# Antibody Fv variants against a Winogradskyella T9SS sorting domain protein

The target is the T9SS type A sorting domain-containing protein from a Winogradskyella species.

Target sequence: FEIVFQNNTLSTDDEIIQDNGLSIVELTDGNVQFTIKNSNLTIDTVTIFDLQGRLIYDLDGDNSIEIYNLSNLGTSAYIAKVLLSNGQTVTQKSIKK

Starting Fv, numbered sequentially along each chain: VH: QVQLQQSGPGLVKPSGTLSLTCAVSGASISNDYDLSWVRQSPGRGLEWIGGIFDNVLILYSPSLKSRVTMSVDQPKNQFSLHLTSVTAADTAVYYCARDNGPDSYWGQGTLVTVSS VL: DIQLTQSPSSLSVSVGDRVTITCRASQANIKTIAWYQQKPGKAPKLLLYASSNLQSGVPSRFSGSGSGTDFTLTISSLQPEDFATYYCQHGGEGYFFGGGTKVEIK

Folding the sequences together gives this model.
């Protein structure tokens, strides 16, 4: 199953606008795909926190699309802090099923 | 122009609470970027205290986590630092920053002295 | 935990000299760092972001390079206004600074 989260909204309740080009999608095998839609940027790191700010994962990246096994989260909400190749970070809430 | 203006007392008694506020002008903090507090003492250089990331995550330096609280006042376009149980080791110049990649704006710095 | 070790901690140089400052990361998965300049009584000022990109208004005599564990800041011909302390920084899981490198007049 696939869920796309977008920050900020200018519109109705059924539209999700993707902030900064980051997409987080859980794949059917339970892995989680992180995608930076700006093809000039790559993911340097993905840091996963629980809602209390506890560090759960510190993941390495090299590409604009990365797939990780986040099974240690179980079924829970989490926060992903993504460091990009231009030195900017993007922080976004998501849900692991 | 984005500007960060710091305020707060420069003298704090031991075991007291250090409290500083950073007022942001020229940009809103409601669609937030990385907001940080950094301090600098002669013995330790620049030390990150904590940060607020896109208004969804607050992280604190592990060495200060038990004593530090940060918060945002969106109506006032301000963010604040509170550090409890201070000692002489907390004497430093404290800076606020709005810093994310090429976006880098710093407050003027506040010397806070912990002394009787 | 990521640590950034700068070397040298200080150096004594003359105007016109080529200056090289190194920043070594404790982990090889660090791909980018930032460099800051700080003069006495002033806040740090960003010079370079993402290892090699010059901030607006920074002279072209400043350059940066590196990957893996080793990153460098180079000043090709030191000017009088470049005497300052320089810090590297990484913004991965937190906001980690190097110990600083003081550049002073010989």
């Amino acid at each position: 199953f696939e869920i796309v989260f977008q920050n900020n909204t200018l519109s109705t309740d059924d539209e999700i606008i993707q902030d900064n080009g980051l997409s987080i999608v859980e794949l059917t095998d339970g892995n989680v795909q992180f995608t930076i839609k700006n093809s000039n940027l790559t993911i340097d790191t993905v840091t996963i926190f629980d809602l209390q700010g506890r560090l759960i994962y510190d993941l390495d990246g090299d590409n604009s699309i990365e797939i990780y096994n986040l099974s240690n989260l179980g079924t829970s909400a989490y926060i992903a802090k993504v460091l990009l190749s231009n030195g900017q970070t993007v922080t976004q809430k998501s849900i692991k099923k | 122009q984005v500007q960060l203006q710091q305020s707060g007392p420069g003298l704090v008694k031991p075991s007291g609470t250090l409290s500083l506020t950073c007022a942001v002008s020229g940009a809103s903090i409601s669609n937030d970027y990385d907001l940080s507090w950094v301090r600098q003492s002669p013995g330790r250089g620049l030390e990150w205290i904590g940060g607020i990331f896109d208004n969804v995550l607050i992280l604190y330096s592990p060495s200060l986590k038990s004593r530090v609280t940060m918060s945002v006042d969106q109506p006032k376009n301000q963010f604040s630092l509170h550090l409890t149980s201070v000692t002489a080791a907390d004497t430093a110049v404290y800076y606020c920053a709005r810093d994310n990649g090429p976006d880098s704006y710093w407050g003027q710095g506040t010397l806070v002295t912990v002394s009787s | 935990d990521i640590q950034l070790t700068q070397s040298p901690s200080s150096l004594s140089v003359s105007v016109g000299d080529r200056v090289t400052i190194t920043c070594r990361a404790s982990q090889a998965n660090i791909k980018t760092i930032a460099w800051y300049q700080q003069k006495p009584g002033k806040a740090p000022k960003l010079l370079l972001y993402a290892s090699s990109n010059l901030q607006s208004g920074v002279p072209s005599r400043f350059s940066g390079s590196g990957s893996g564990t080793d990153f460098t800041l180079t000043i090709s011909s030191l000017q009088p206004e470049d005497f300052a302390t320089y810090y590297c920084q990484h913004g991965g899981e937190g906001y980690f600074f190097g110990g600083g490198t003081k550049v002073e007049i010989k």

None of these binders has been made or assayed, so structures and binding effects alike are predictions.

## 1. VH L57→I + VH P102→D

Predicted affinity is far lower than for the starting design, which remains the running best. VH L57 lies against target F49, I79, K81 and T91, and VH P102 rests on target Q88. The variant cannot be placed reliably. Reshaping a well-surrounded leucine or replacing a packing proline with a charge could each be responsible.

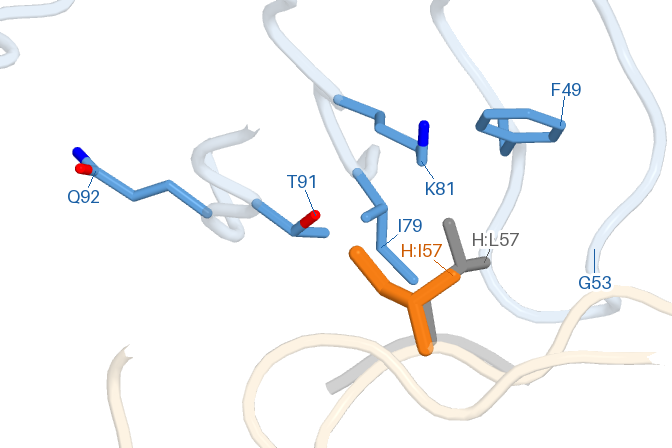
VH L57→I overlaid on the earlier pose, with the old side chain gray, the new one orange, and target residues including F49, I79, K81 and T91 blue. Each close-up shows one of several predicted models, with close polar atoms joined by dashes; only those that persist from model to model count as bonds in the text.

## 2. VL G91→Y + VL G94→E

The variant is about level by the score and is not kept. VL residue 91 trades a backbone hydrogen bond to target K81 for packing against target L83 and G87, while VL E94 finds no lasting partner. The binder shifts and VL Y95 takes up a bond to target K81, so gains and losses may cancel.

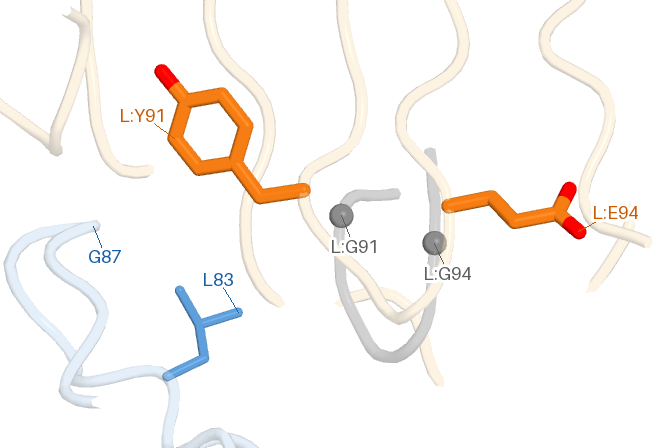
VL G91→Y + VL G94→E, with target L83 and G87.

## 3. VH D34→L + VL K31→H

This pair is expected to reduce affinity and is dropped. VH D34 hydrogen-bonds to target T89, which a leucine side chain cannot do. VL K31 forms a salt bridge with target D62 and bonds to the target G61 backbone, roles that probably suit a shorter, mostly neutral histidine poorly. No dependable pose emerges to confirm either loss.

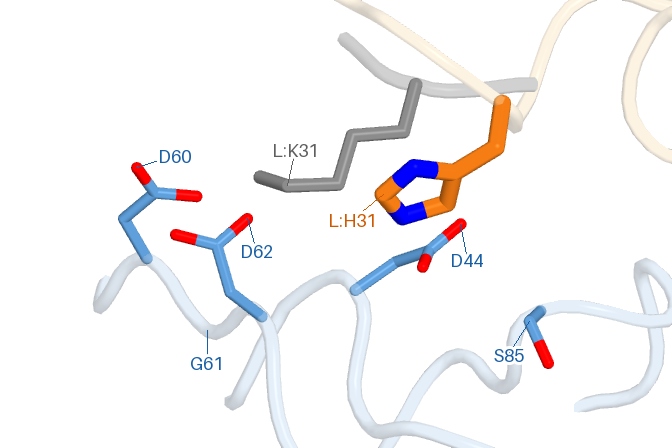
VL K31→H overlaid on the earlier pose, near target D44, G61 and D62.

## 4. VH D54→G

The modelled interface improves, making this variant the running best. VH D54, in CDR-H2, packs against target T91 and bonds to its backbone, whereas glycine only grazes it. These contacts do not explain the gain. Glycine may let the loop adopt a more comfortable backbone shape.

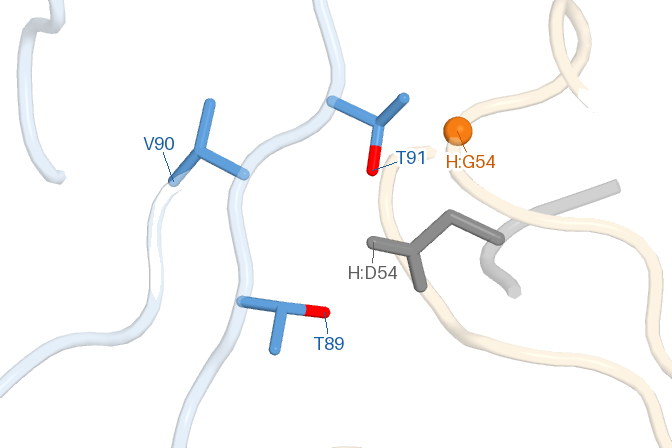
VH D54→G beside target T89, V90 and T91.

## 5. VL N29→I

This mutation is predicted to diminish binding sharply and is discarded. VL N29, in CDR-L1, only brushes target D60, and isoleucine holds no consistent contact. The binder moves, adding packing against target T45 and N86 elsewhere. The contacts leave so large a penalty unexplained.

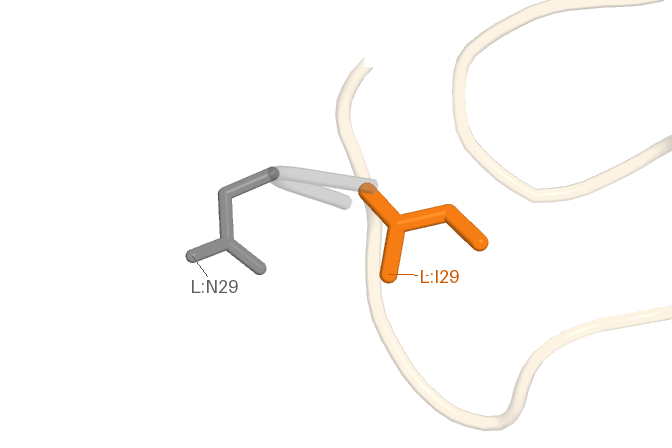
VL N29→I, with the old binder overlaid on the new pose and no target residue close enough to draw.

## 6. VH P102→S + VL K31→Y

The variant is far inferior by the score, so the running best stands. VH P102 rests on target Q88, and VL K31 bridges to both target D60 and D62. Tyrosine cannot supply that charge, and serine lacks proline's rigid ring. Either loss could matter, but the variant has no reliable pose to inspect.

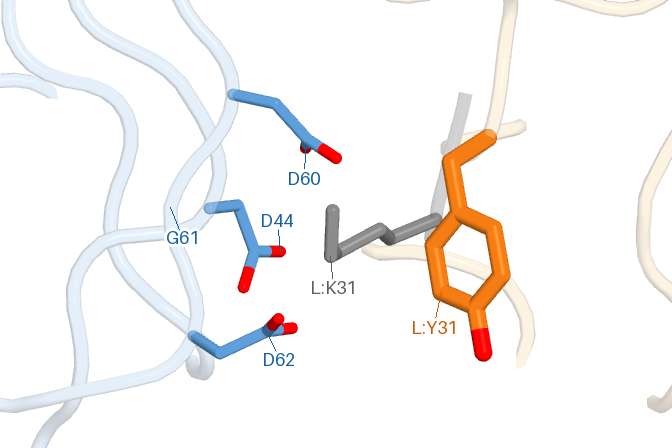
VL K31→Y overlaid on the earlier pose, near target D44, D60 and D62.

## 7. VH V56→S

Predicted affinity is lower, and valine stays. VH V56 packs against target T91, while serine only skims target I79, T91 and K93. The binder shifts, and VH P102 loses its packing with target Q88. Valine's nonpolar bulk appears to help seat CDR-H2 on the target's strands.

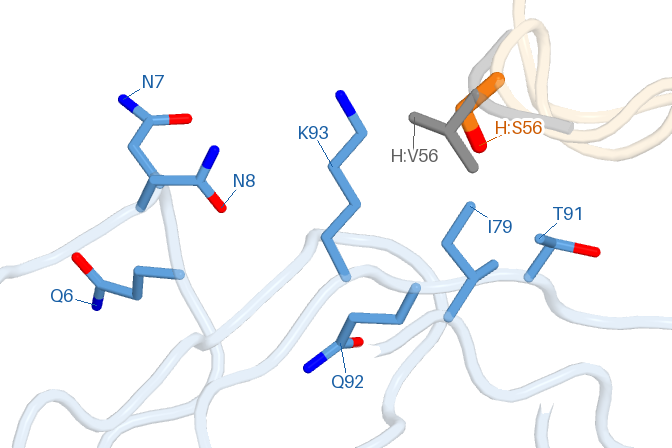
VH V56→S near target I79, T91 and K93.

## 8. VH N31→D + VH I58→A + VH Y60→H

Predicted affinity is essentially unchanged, and none of these mutations is kept. The original residues make only glancing contact with the target's N-terminal region. Afterwards VH A58 brushes target G53, and the other two have no stable partner. Despite a shift in pose, these positions seem peripheral.

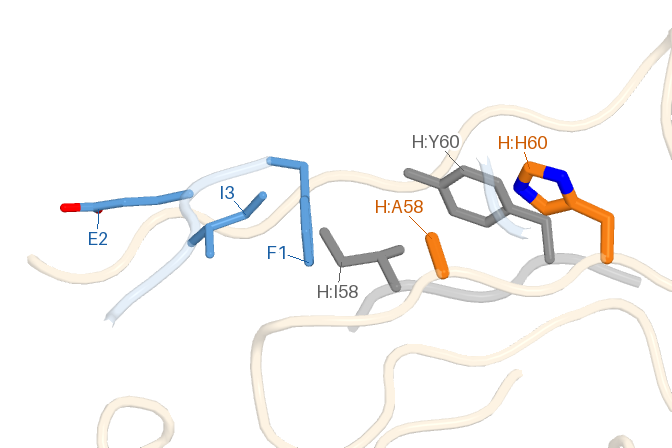
VH I58→A + VH Y60→H, with target F1, E2 and I3.

## 9. VL T32→Q + VL E93→R

Together these mutations are predicted to boost binding, and both enter the running best. Where VL T32 hardly reaches the target, the longer glutamine hydrogen-bonds to target D44 and the L84 backbone and packs against target L83.

VL E93 lies against target F49. Arginine instead forms salt bridges with target D58 and D60 and bonds to the target L59 backbone, although VL K31 loses its own bridge to D60. Positive charge plausibly suits this acidic patch, but neither mutation can be credited alone.

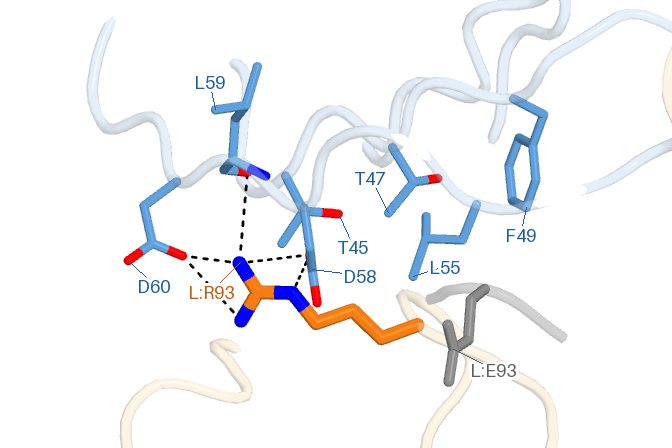
VL E93→R among target T45, F49, D58, L59 and D60.

## 10. VH G54→S + VL K31→R + VL R93→Y

The modelled interface deteriorates severely, and the variant is set aside. VH S54 adds packing with target T91. VL R31 keeps the bridge to target D62 but loses the bond to the G61 backbone. VL Y93 settles on target T47 and F49, giving up the bridges to D58 and D60. That lost charge pairing is a likely contributor.

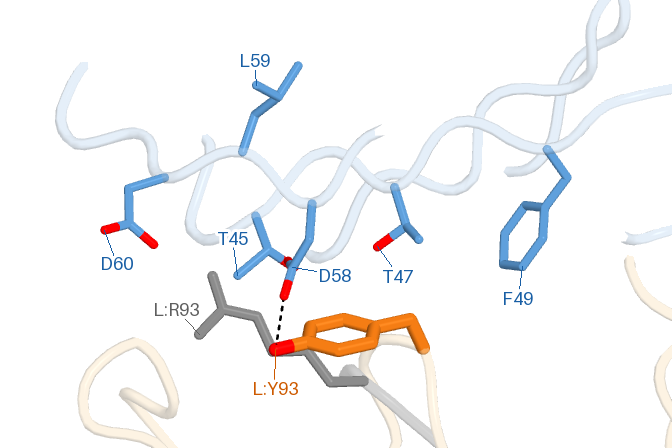
VL R93→Y near target T47, F49, D58 and D60.

## 11. VH N31→S + VL N29→I

By the score this is roughly a tie, leaving the running best unchanged. VH residue 31 has no regular contact in either form. VL residue 29 exchanges a hydrogen bond to target D60 for packing against target T45, D58 and D60, and the D60 salt bridge passes from VL R93 to VL K31. Unlike in variant 5, isoleucine finds a surface to rest on, suggesting that its effect depends on the surrounding sequence.

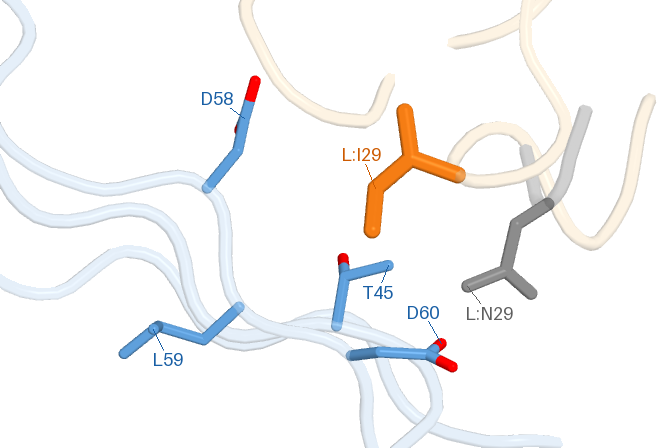
VL N29→I near target T45, D58 and D60, with the old binder overlaid on the new pose.

## 12. VH S30→N + VH I58→T + VL G92→I

This variant is superior by the score and becomes the running best. VH residue 30 still has no steady contact, and VH T58 just reaches target G53. In CDR-L3, VL I92 packs against target T45, which glycine only grazes.

Elsewhere, VH L59 gains contact with target G53, and VH N100 now bonds to target T89 backbone to backbone. VH G101 loses its bond to target G87 as VH P102 packs there. Filling space beside target T45 may help, though no mutation is isolated.

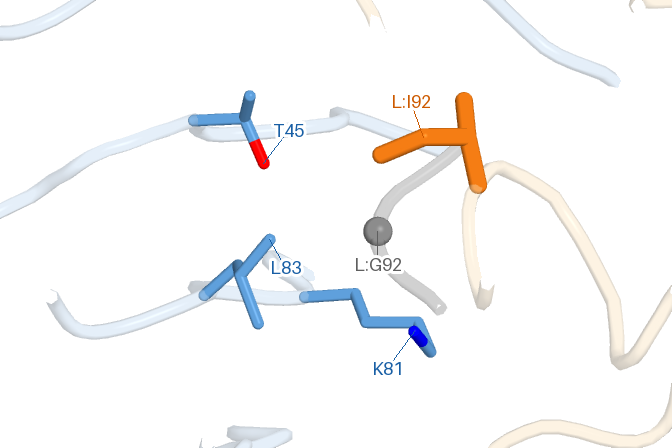
VL G92→I beside target T45, K81 and L83.

## 13. VL Q32→H + VL R93→K

The pair is expected to reduce affinity greatly and is rejected. VL H32 reproduces glutamine's contacts with target D44, L83 and L84. VL K93 retains the bridge to target D58 but lacks arginine's packing with target L55, and VL I92 comes away from target T45. These modest losses hardly account for the size of the drop.

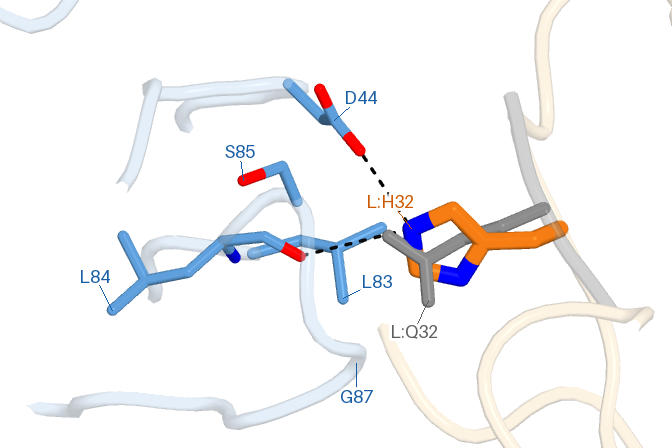
VL Q32→H beside target D44, L83 and L84.

## 14. VH G54→Y + VH V56→A + VL N29→V

Predicted affinity is much lower, and the running best holds. The binder adopts a different pose. VH Y54 lies against target Q92, VH A56 loses valine's packing with target T91, and the faint contact of VL residue 29 moves from target T45 to L55 and D58. Redistributing bulk within CDR-H2 may disfavor the earlier arrangement.

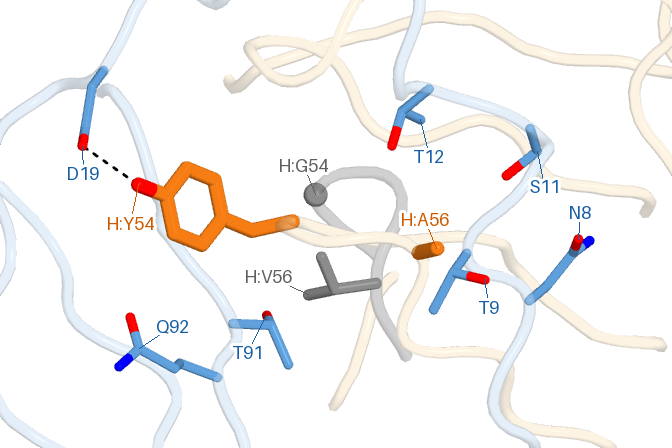
VH G54→Y + VH V56→A near target N8, T91 and Q92, with the old binder overlaid on the new pose.

## 15. VL Q32→N + VL G91→S + VL R93→Y

Far inferior by the score, this variant is not carried forward. VL N32 still bonds to target D44 but loses L83 and L84, presumably for lack of reach. VL S91 preserves the backbone bond to target K81. VL Y93 replaces the salt bridge to target D58 with a hydrogen bond and packing, probably a poorer match for an acidic surface.

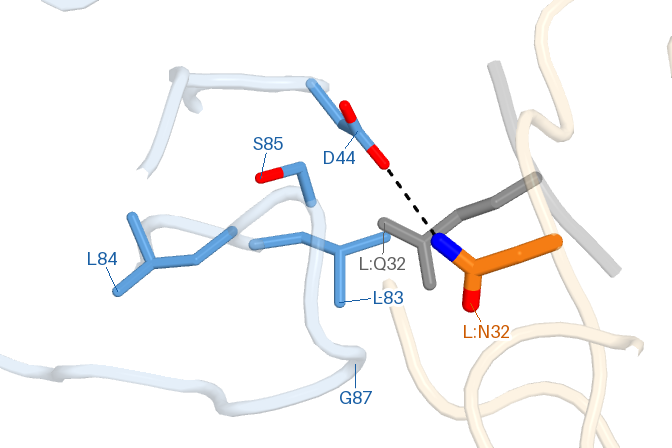
VL Q32→N with target D44, L83 and L84.

## 16. VH L59→I

The modelled interface deteriorates, so leucine is retained. VH L59 spans target F49 and G53, whereas isoleucine contacts only F49. The pose shifts, and VL K31 and VL I92 both lose packing with target T45. Branching closer to the backbone apparently alters how both chains sit.

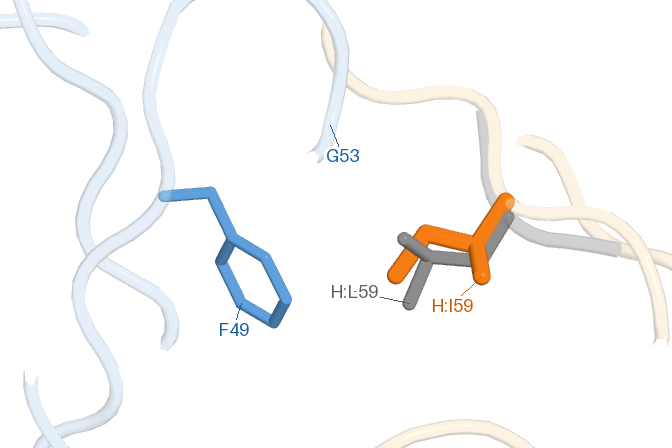
VH L59→I with target F49 and G53.

## 17. VH L59→Y + VH N100→S + VL Q32→F

These mutations are predicted to diminish binding steeply and are not adopted. VH Y59 keeps target G53 but loses F49, and VH S100 lacks the backbone bond to target T89. VL F32 packs against target D44, L83 and G87 but cannot form glutamine's hydrogen bonds. New contacts in the shifted pose, including a salt bridge from VH D34 to target K81, seem insufficient to compensate.

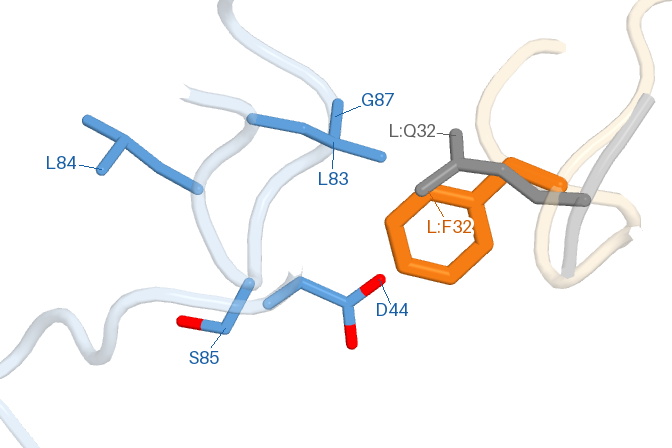
VL Q32→F near target D44, L83 and G87, with the old binder overlaid on the new pose.

## The overall best and what the target favors

Variant 12 is the overall best, with far higher predicted affinity than the start. It carries VH S30→N + VH D54→G + VH I58→T + VL T32→Q + VL G92→I + VL E93→R.

Final Fv: VH: QVQLQQSGPGLVKPSGTLSLTCAVSGASINNDYDLSWVRQSPGRGLEWIGGIFGNVLTLYSPSLKSRVTMSVDQPKNQFSLHLTSVTAADTAVYYCARDNGPDSYWGQGTLVTVSS VL: DIQLTQSPSSLSVSVGDRVTITCRASQANIKQIAWYQQKPGKAPKLLLYASSNLQSGVPSRFSGSGSGTDFTLTISSLQPEDFATYYCQHGIRGYFFGGGTKVEIK

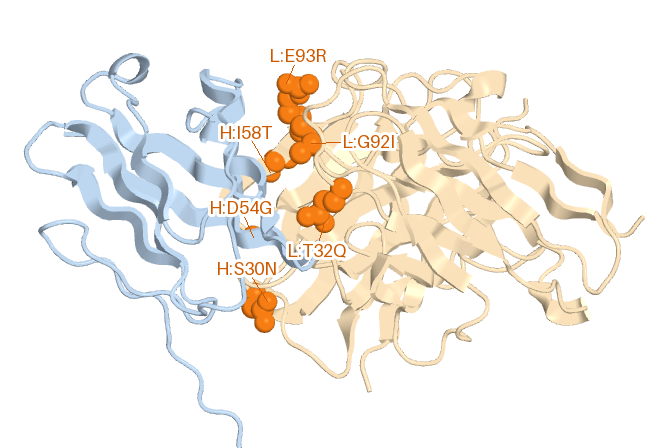
The final complex, with the target pale blue, the binder pale orange and side chains that differ from the start as orange spheres.

On VL, the predictions favor long, positive side chains facing the target's acidic patch: VL K31 for target D60 and D62, and VL R93 for target D58. They also favor VL Q32, an amide long enough to bond to both target D44 and the L84 backbone, and nonpolar VL I92 against target T45. These preferences all rest on combined mutations.

On VH, they favor glycine at position 54 and hydrophobic VH V56, L57 and L59 over target F49, I79 and T91, alongside the unmutated VH F53. VH D34 and the VH N100 backbone supply hydrogen bonds to target T89, while VH P102 covers target G87 and Q88.

The predictions argue against shrinking VH V56 and, from combined mutations only, against aromatic replacements at VL 31, 32 and 93 or making VH P102 polar. Even conservative swaps deserve caution, since VH L59→I alone lowers predicted affinity.